The target, a flavoprotein domain-containing protein from Actinoplanes: MTDQLLLVVCAATPLRRIGELIDLLQARRWQVTVLATPSAASWPFLGDVAERTGRPLLHRMPLPDEPWPALTPDAVLVAPATFNTLNKWATGVNDNLAVGLLNEYLSGDLPIVAAVHVKPELAAHPAFAGNLAVLRAAGVRLTAPHPFTWQPAIDLLPSSGTT

The starting design, a 90-residue minibinder: SAKEALKEFFEEFIEELKGAEQKDVKKLFKKYKKKLEKIQKKYKLELASPEVQMLLRGMYDVLDNLEHVEIKELIEVLEAFAKEFDKELS

The site on the target spans helix residues Thr13, Arg16, Arg17, Ser39, Ala41 and Ser42, and loop residues Ala11, Ala12, Trp43, Pro44, Phe45, His117 and Lys119. All structures and binding outcomes here are computed predictions, not laboratory measurements. Each variant is compared with its parent sequence, the best design so far.

## Variant 1: positions 68 and 81

In the starting binder, which has no reliable placement on the target, loop histidine 68 changes to tyrosine and helix 4 phenylalanine 81 to leucine. Relative to the parent sequence, the pair seems to disfavor predicted complex formation. The placement stays uncertain, so contacts cannot explain why.

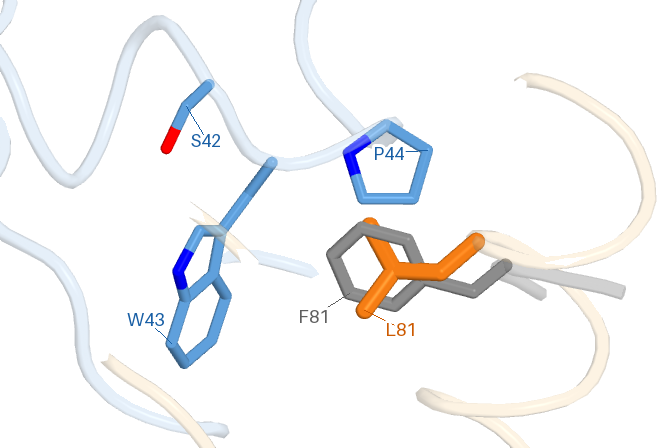
Phenylalanine 81 to leucine near target Ser42, Trp43 and Pro44, with the old side chain gray, the new one orange and target residues blue. These views use one predicted model apiece and draw its polar contacts as dashes; the description keeps to bonds found in a majority of the models.

## Variant 2: positions 68 and 69

Histidine 68 changes to aspartate and valine 69 to glutamate; neither loop residue has defined contacts yet. My prediction is that this strengthens binding, and both changes carry forward. Asp68 forms a salt bridge with target Lys119, while Glu69 rests against target Thr13. Negative charge probably suits this basic site, though neither change is isolated.

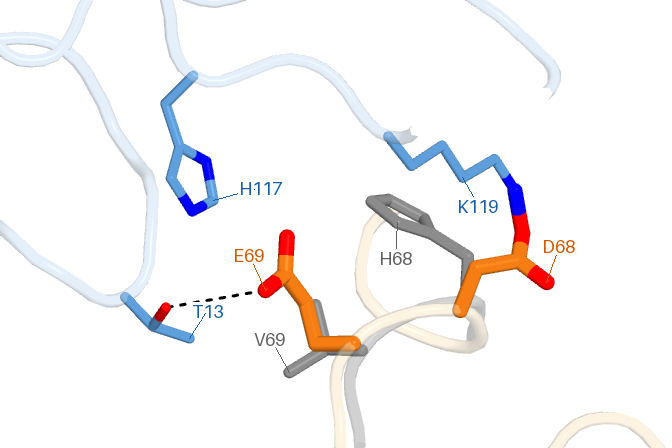
Histidine 68 to aspartate and valine 69 to glutamate, with target Thr13, His117 and Lys119.

## Variant 3: position 73

Glutamate 73 changes to threonine in helix 4. The glutamate hydrogen-bonds to target Thr13 and pairs with target Arg16. The modelled effect on binding is positive, making this the parent sequence. Threonine touches both without those bonds, and binder Met54, Leu66 and Ala80 gain contacts with target Ala41, Thr13 and Pro44, respectively. In this background, a shorter side chain may let the binder settle closer.

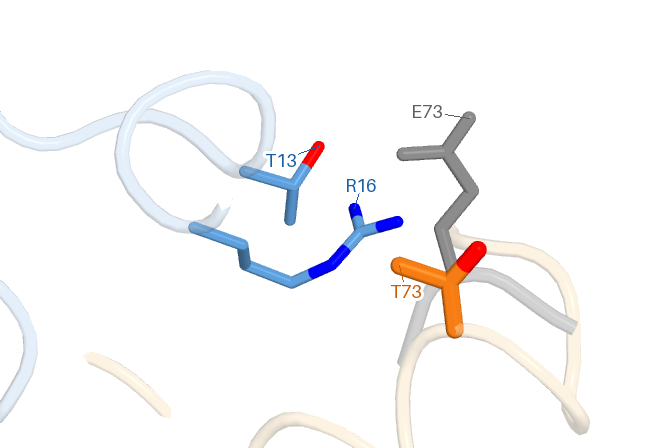
Glutamate 73 to threonine, with target Thr13 and Arg16.

## Variant 4: position 66

Next is leucine 66 to arginine, replacing a loop residue that lies against target Thr13 and Trp43. Predicted affinity worsens sharply. Arginine keeps the Trp43 contact and hydrogen-bonds to the backbone of target Ala11, but loses Thr13. Its positive charge may be unwelcome here.

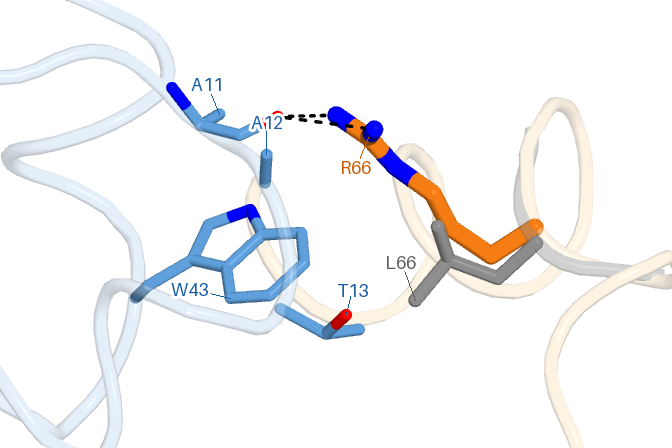
Leucine 66 to arginine, with target Ala11, Thr13 and Trp43.

## Variant 5: positions 58, 68, 77 and 81

Glycine 58 changes to glutamate, aspartate 68 to asparagine, valine 77 to isoleucine and phenylalanine 81 to tyrosine. On the target, the glycine grazes Ser42 and Trp43, the aspartate pairs with Lys119, the valine meets Arg16 and Phe45, and the phenylalanine meets Trp43 and Pro44.

Under these changes, expected affinity goes far down, and no reliable placement remains. Crowding and the removed loop charge are both plausible causes.

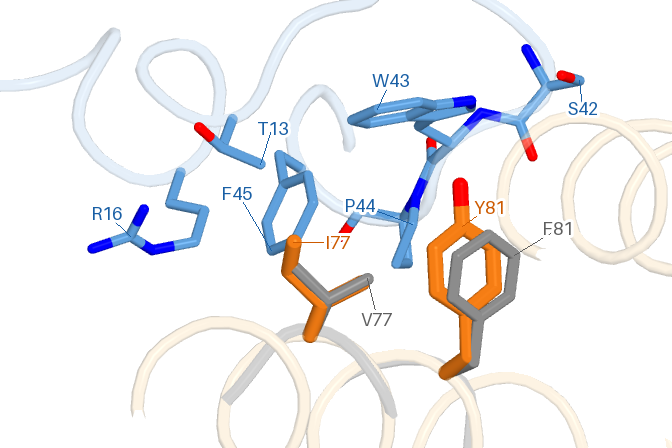
Phenylalanine 81 to tyrosine and valine 77 to isoleucine, overlaid on the parent's pose near target Arg16, Trp43, Pro44 and Phe45.

## Variant 6: positions 61, 62, 69 and 76

Aspartate 61 changes to glutamine, valine 62 to isoleucine, glutamate 69 to lysine and glutamate 76 to glutamine. The first two face target Trp43 from helix 3, Glu69 touches target Thr13, and Glu76 pairs with target Arg16.

This variant is modelled to engage far less strongly than the parent sequence, with no settled position. Removing acids that complement a basic surface is a likely contributor.

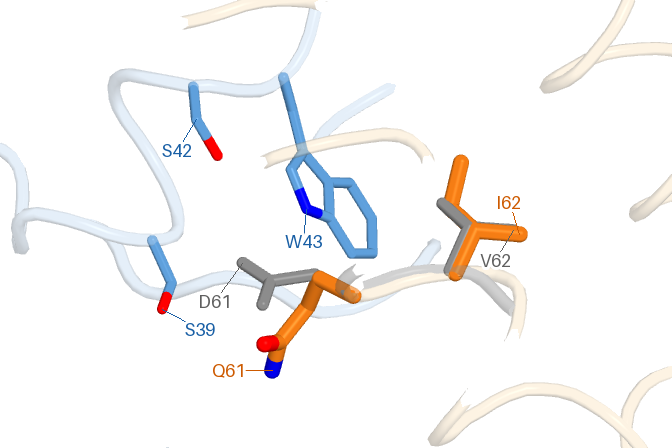
Aspartate 61 to glutamine and valine 62 to isoleucine, overlaid on the parent's pose near target Ser39, Ser42 and Trp43.

## Variant 7: positions 55, 61, 68 and 76

Leucine 55 changes to isoleucine, aspartate 61 to glutamate, aspartate 68 to leucine and glutamate 76 to arginine. Leu55 brushes target Ser42, and Asp61 target Ser39 and Trp43; the others form salt bridges with target Lys119 and Arg16.

The combination seems to strongly disfavor predicted complex formation. The binder cannot be placed reliably, perhaps because both bridging acids are gone.

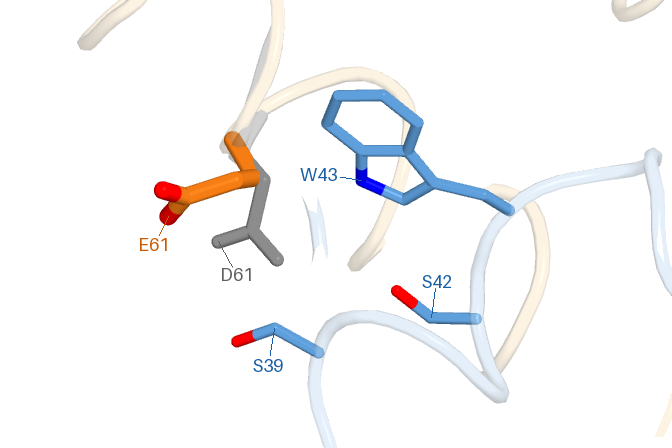
Aspartate 61 to glutamate, overlaid on the parent's pose near target Ser39, Ser42 and Trp43.

## Variant 8: position 19

Glycine 19, a helix 1 residue with no lasting target contact, changes to lysine. I expect this to leave binding about unchanged, and the parent sequence stays. Lysine finds no steady partner either, which probably explains the tie.

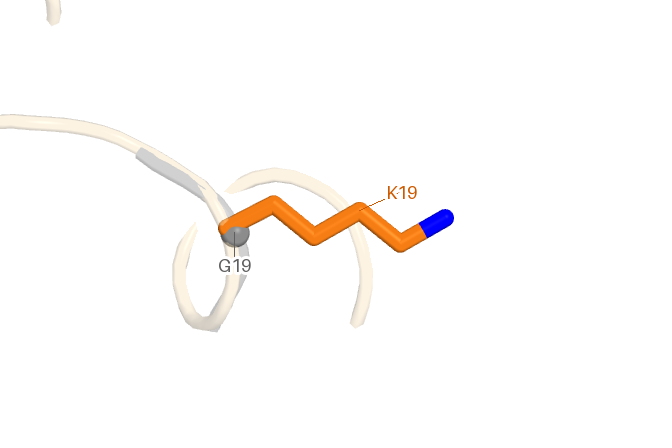
Glycine 19 to lysine, with no target residue close enough to draw.

## Variant 9: position 3

Lysine 3, also in helix 1 and off the interface, changes to arginine. The computed effect on binding is roughly neutral, and the change is not kept. Arginine preserves the charge and likewise makes no stable contact.

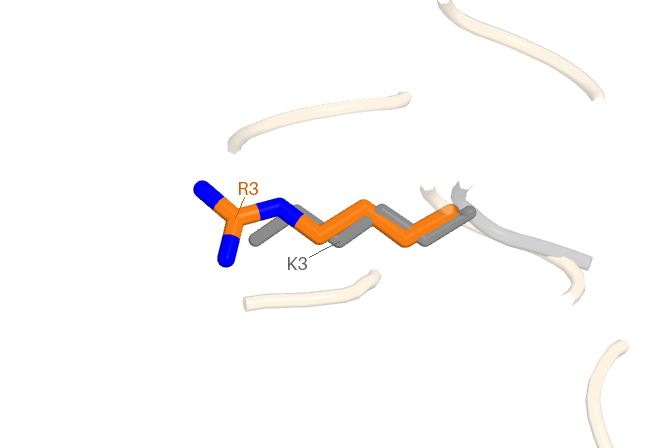
Lysine 3 to arginine, with no target residue in range.

## Variant 10: position 69

Here the change is glutamate 69 to arginine, where the loop meets target Thr13. Predicted affinity worsens greatly, and the binder loses its defined placement. The reversed charge may be repelled by the site's basic residues.

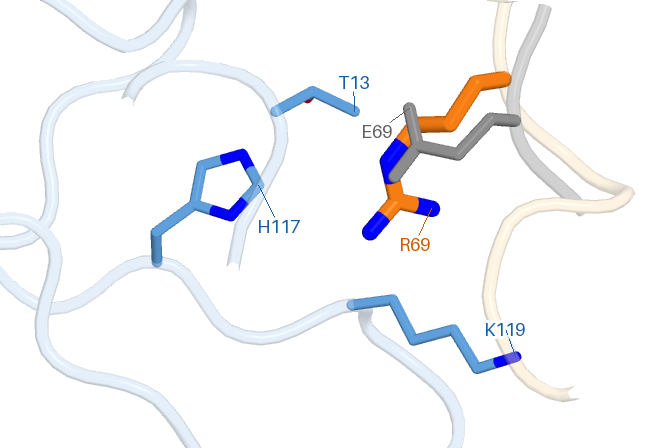
Glutamate 69 to arginine, with target Thr13, His117 and Lys119.

## Variant 11: position 61

Aspartate 61, which skims target Ser39 and Trp43, changes to valine. Modelled affinity holds about steady, so the parent sequence remains. Valine sits more snugly against both, and binder Gly58 gains a backbone hydrogen bond to Trp43, but binder Ala80 loses target Pro44. Gains and losses may cancel.

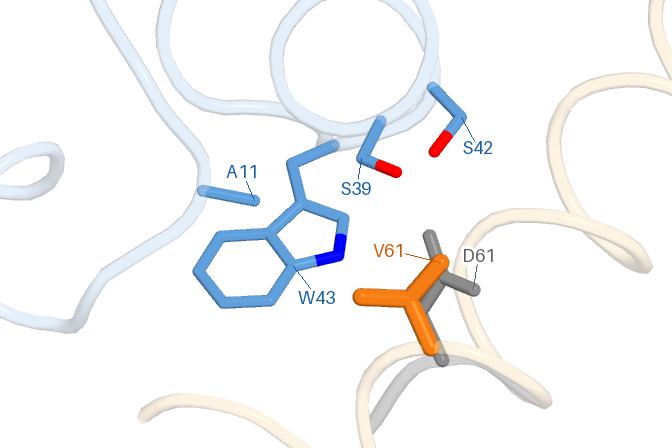
Aspartate 61 to valine, with target Ser39 and Trp43.

## Variant 12: position 76

Glutamate 76, the helix 4 partner of target Arg16, changes to isoleucine. This variant is predicted to engage much less strongly than the parent sequence. Isoleucine still touches Arg16 but cannot form a salt bridge, suggesting that charge matters more than contact alone.

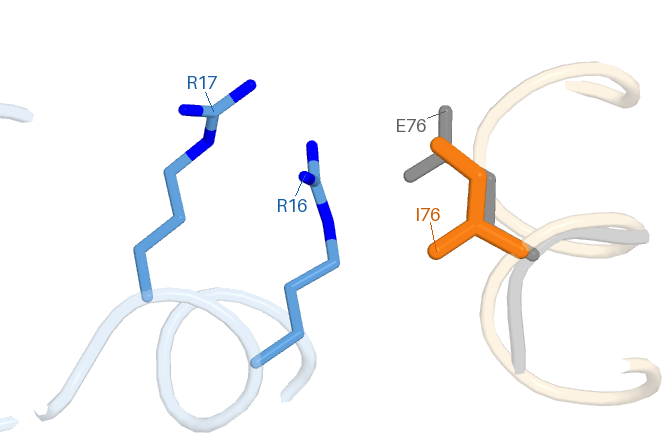
Glutamate 76 to isoleucine, with target Arg16 and Arg17.

## Variant 13: positions 11 and 73

Binder glutamate 11, off the interface in helix 1, changes to lysine, and threonine 73, against target Thr13 and Arg16, returns to glutamate. Together they appear to heavily disfavor computed complex formation.

Glu73 regains its Arg16 salt bridge, but Asp68 trades its bridge to target Lys119 for a backbone hydrogen bond. Met54 also loses target Ala41, and Leu66 loses target Thr13. These losses may be responsible, as may the charge reversal at 11.

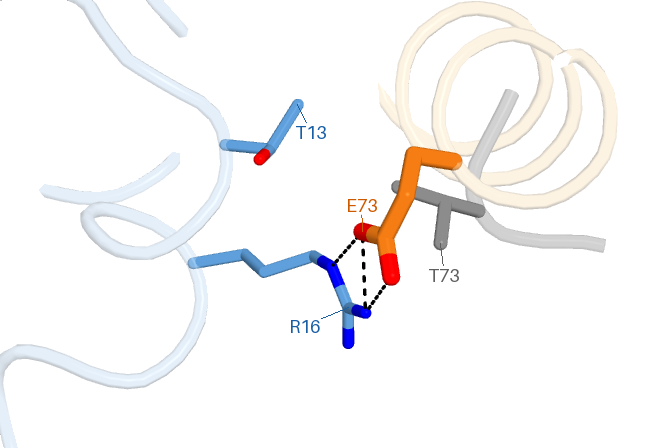
Threonine 73 to glutamate, with target Thr13 and Arg16.

## Variant 14: positions 57 and 66

Arginine 57, grazing target Ser42 from helix 3, changes to alanine, and leucine 66, against target Thr13 and Trp43, to histidine. My prediction is that this weakens binding considerably. Ala57 has no steady contact, His66 meets target Ala11 instead, and Asp68 loses its salt bridge to target Lys119. The loop may sit less well in this combination.

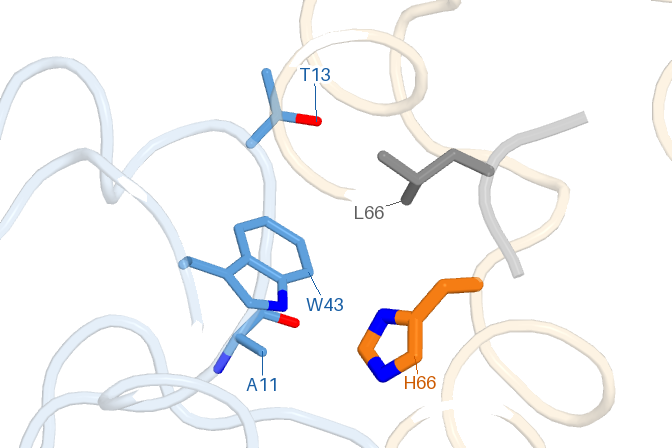
Leucine 66 to histidine, with target Ala11, Thr13 and Trp43.

## Variant 15: positions 66, 73, 78 and 84

Leucine 66 changes to histidine, threonine 73 to glutamate, leucine 78 to isoleucine and glutamate 84 to lysine. Beforehand, Leu66 touches target Thr13 and Trp43, Thr73 target Thr13 and Arg16, and Glu84 target Pro44; Leu78 has no steady target contact. The predicted effect on binding is strongly positive, and all four changes carry forward.

His66 lies against Trp43 and Lys84 against Pro44, while Ile78 stays off the interface. Glu73 hydrogen-bonds to Thr13 and pairs with Arg16. Binder Glu69 gains a hydrogen bond to Thr13's backbone, and binder Val77 reaches Thr13 and Trp43, although Met54 loses target Ala41 and Ala80 loses target Pro44. His66 and Glu73 each appear in much poorer variants, so their value probably depends on their neighbors.

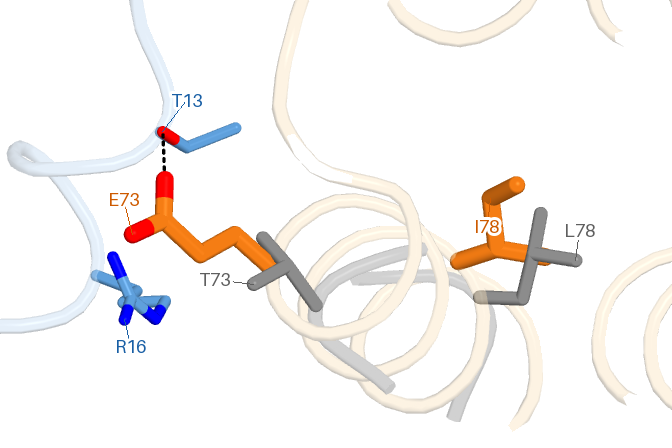
Threonine 73 to glutamate and leucine 78 to isoleucine, with target Thr13 and Arg16.

## Variant 16: positions 57 and 80

Arginine 57, lightly touching target Ser42, changes to proline, and alanine 80, against target Phe45, to glycine. Computed affinity worsens. Pro57 still grazes Ser42, and Gly80 only brushes target Pro44 and Phe45. Binder Met54 loses Ser42, and Glu73 its salt bridge. Proline and glycine both tend to destabilize helices, which may loosen the interface.

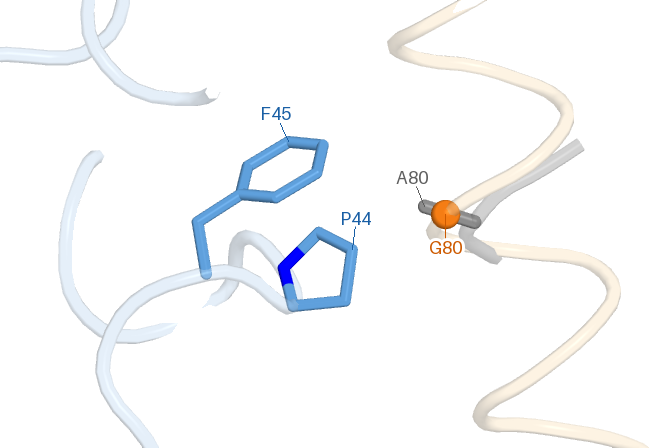
Alanine 80 to glycine, with target Pro44 and Phe45.

## Variant 17: position 69

Glutamate 69, now hydrogen-bonded to target Thr13, changes to lysine. Under this change, expected affinity goes down steeply. The binder shifts, with Lys69 reaching target Trp43 and the backbone of target Ala11. New hydrogen bonds form to target Ser39 and Lys119, but binder His66 leaves Trp43 and packing against target Ser42 and Arg16 is reduced. Like arginine, lysine here seems a poor electrostatic match.

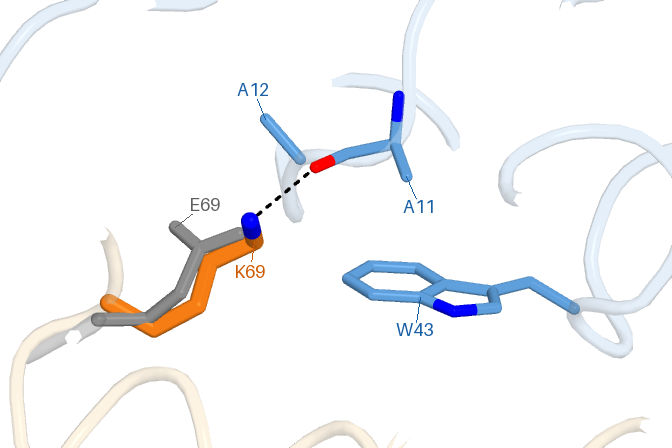
Glutamate 69 to lysine, with the old binder overlaid on the new pose near target Ala11, Ala12 and Trp43.

## Variant 18: positions 58, 69, 76 and 77

Glycine 58 and glutamate 69 change to serine, glutamate 76 to tryptophan and valine 77 to glutamate. Gly58 skims target Ser42 and Trp43, Glu69 hydrogen-bonds to target Thr13, Glu76 bridges target Arg16 and Arg17, and Val77 nestles among target Thr13, Trp43 and Phe45.

The variant is predicted to engage far less strongly than the parent sequence, with no dependable placement. Lost polar anchors and a charge in a hydrophobic patch could both contribute.

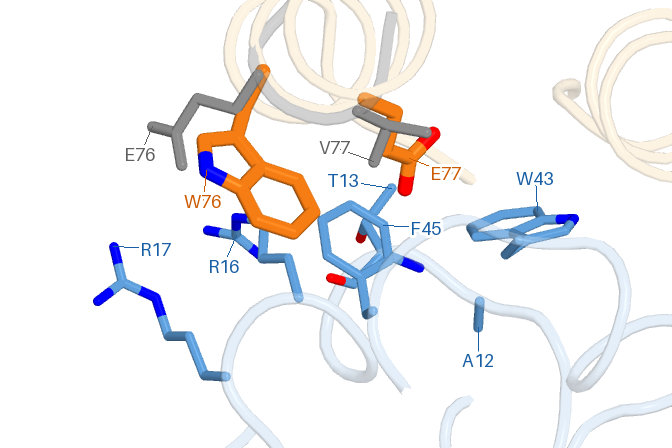
Valine 77 to glutamate and glutamate 76 to tryptophan, overlaid on the parent's pose near target Arg16, Arg17, Trp43 and Phe45.

## The resulting design

The best design is variant 15, predicted to bind far better than the start, with a confidently modelled interface: SAKEALKEFFEEFIEELKGAEQKDVKKLFKKYKKKLEKIQKKYKLELASPEVQMLLRGMYDVLDNHEDEEIKELIEVIEAFAKKFDKELS

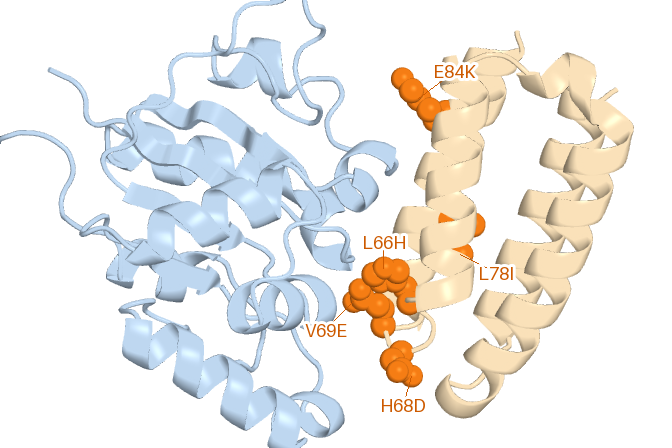
The final complex, with the target pale blue, the binder pale orange and side chains that differ from the start as orange spheres.

The predictions favor a binder with acids along its loop and helix 4: Asp68 for target Lys119, Glu69 for target Thr13, and Glu76 for target Arg16 and Arg17. Single changes support the acids at 69 and 76 most directly. Position 73 appears to depend on context, with threonine favored in one background and glutamate present in the best.

Beside these acids, the favored design covers target Trp43, Pro44 and Phe45 with hydrophobic Val62, Val77, Ala80 and Phe81. Binder Met54, Asp61, His66 and Lys84 complete that surface, with valine tolerated at 61 in an earlier parent sequence. Most of these roles rest on modelled contacts rather than isolated changes.

The predictions argue against positive charge at 69, arginine at 66 and removing the acid at 76. Less directly, they discourage putting helix breakers at the interface, or crowding or charging the hydrophobic patch.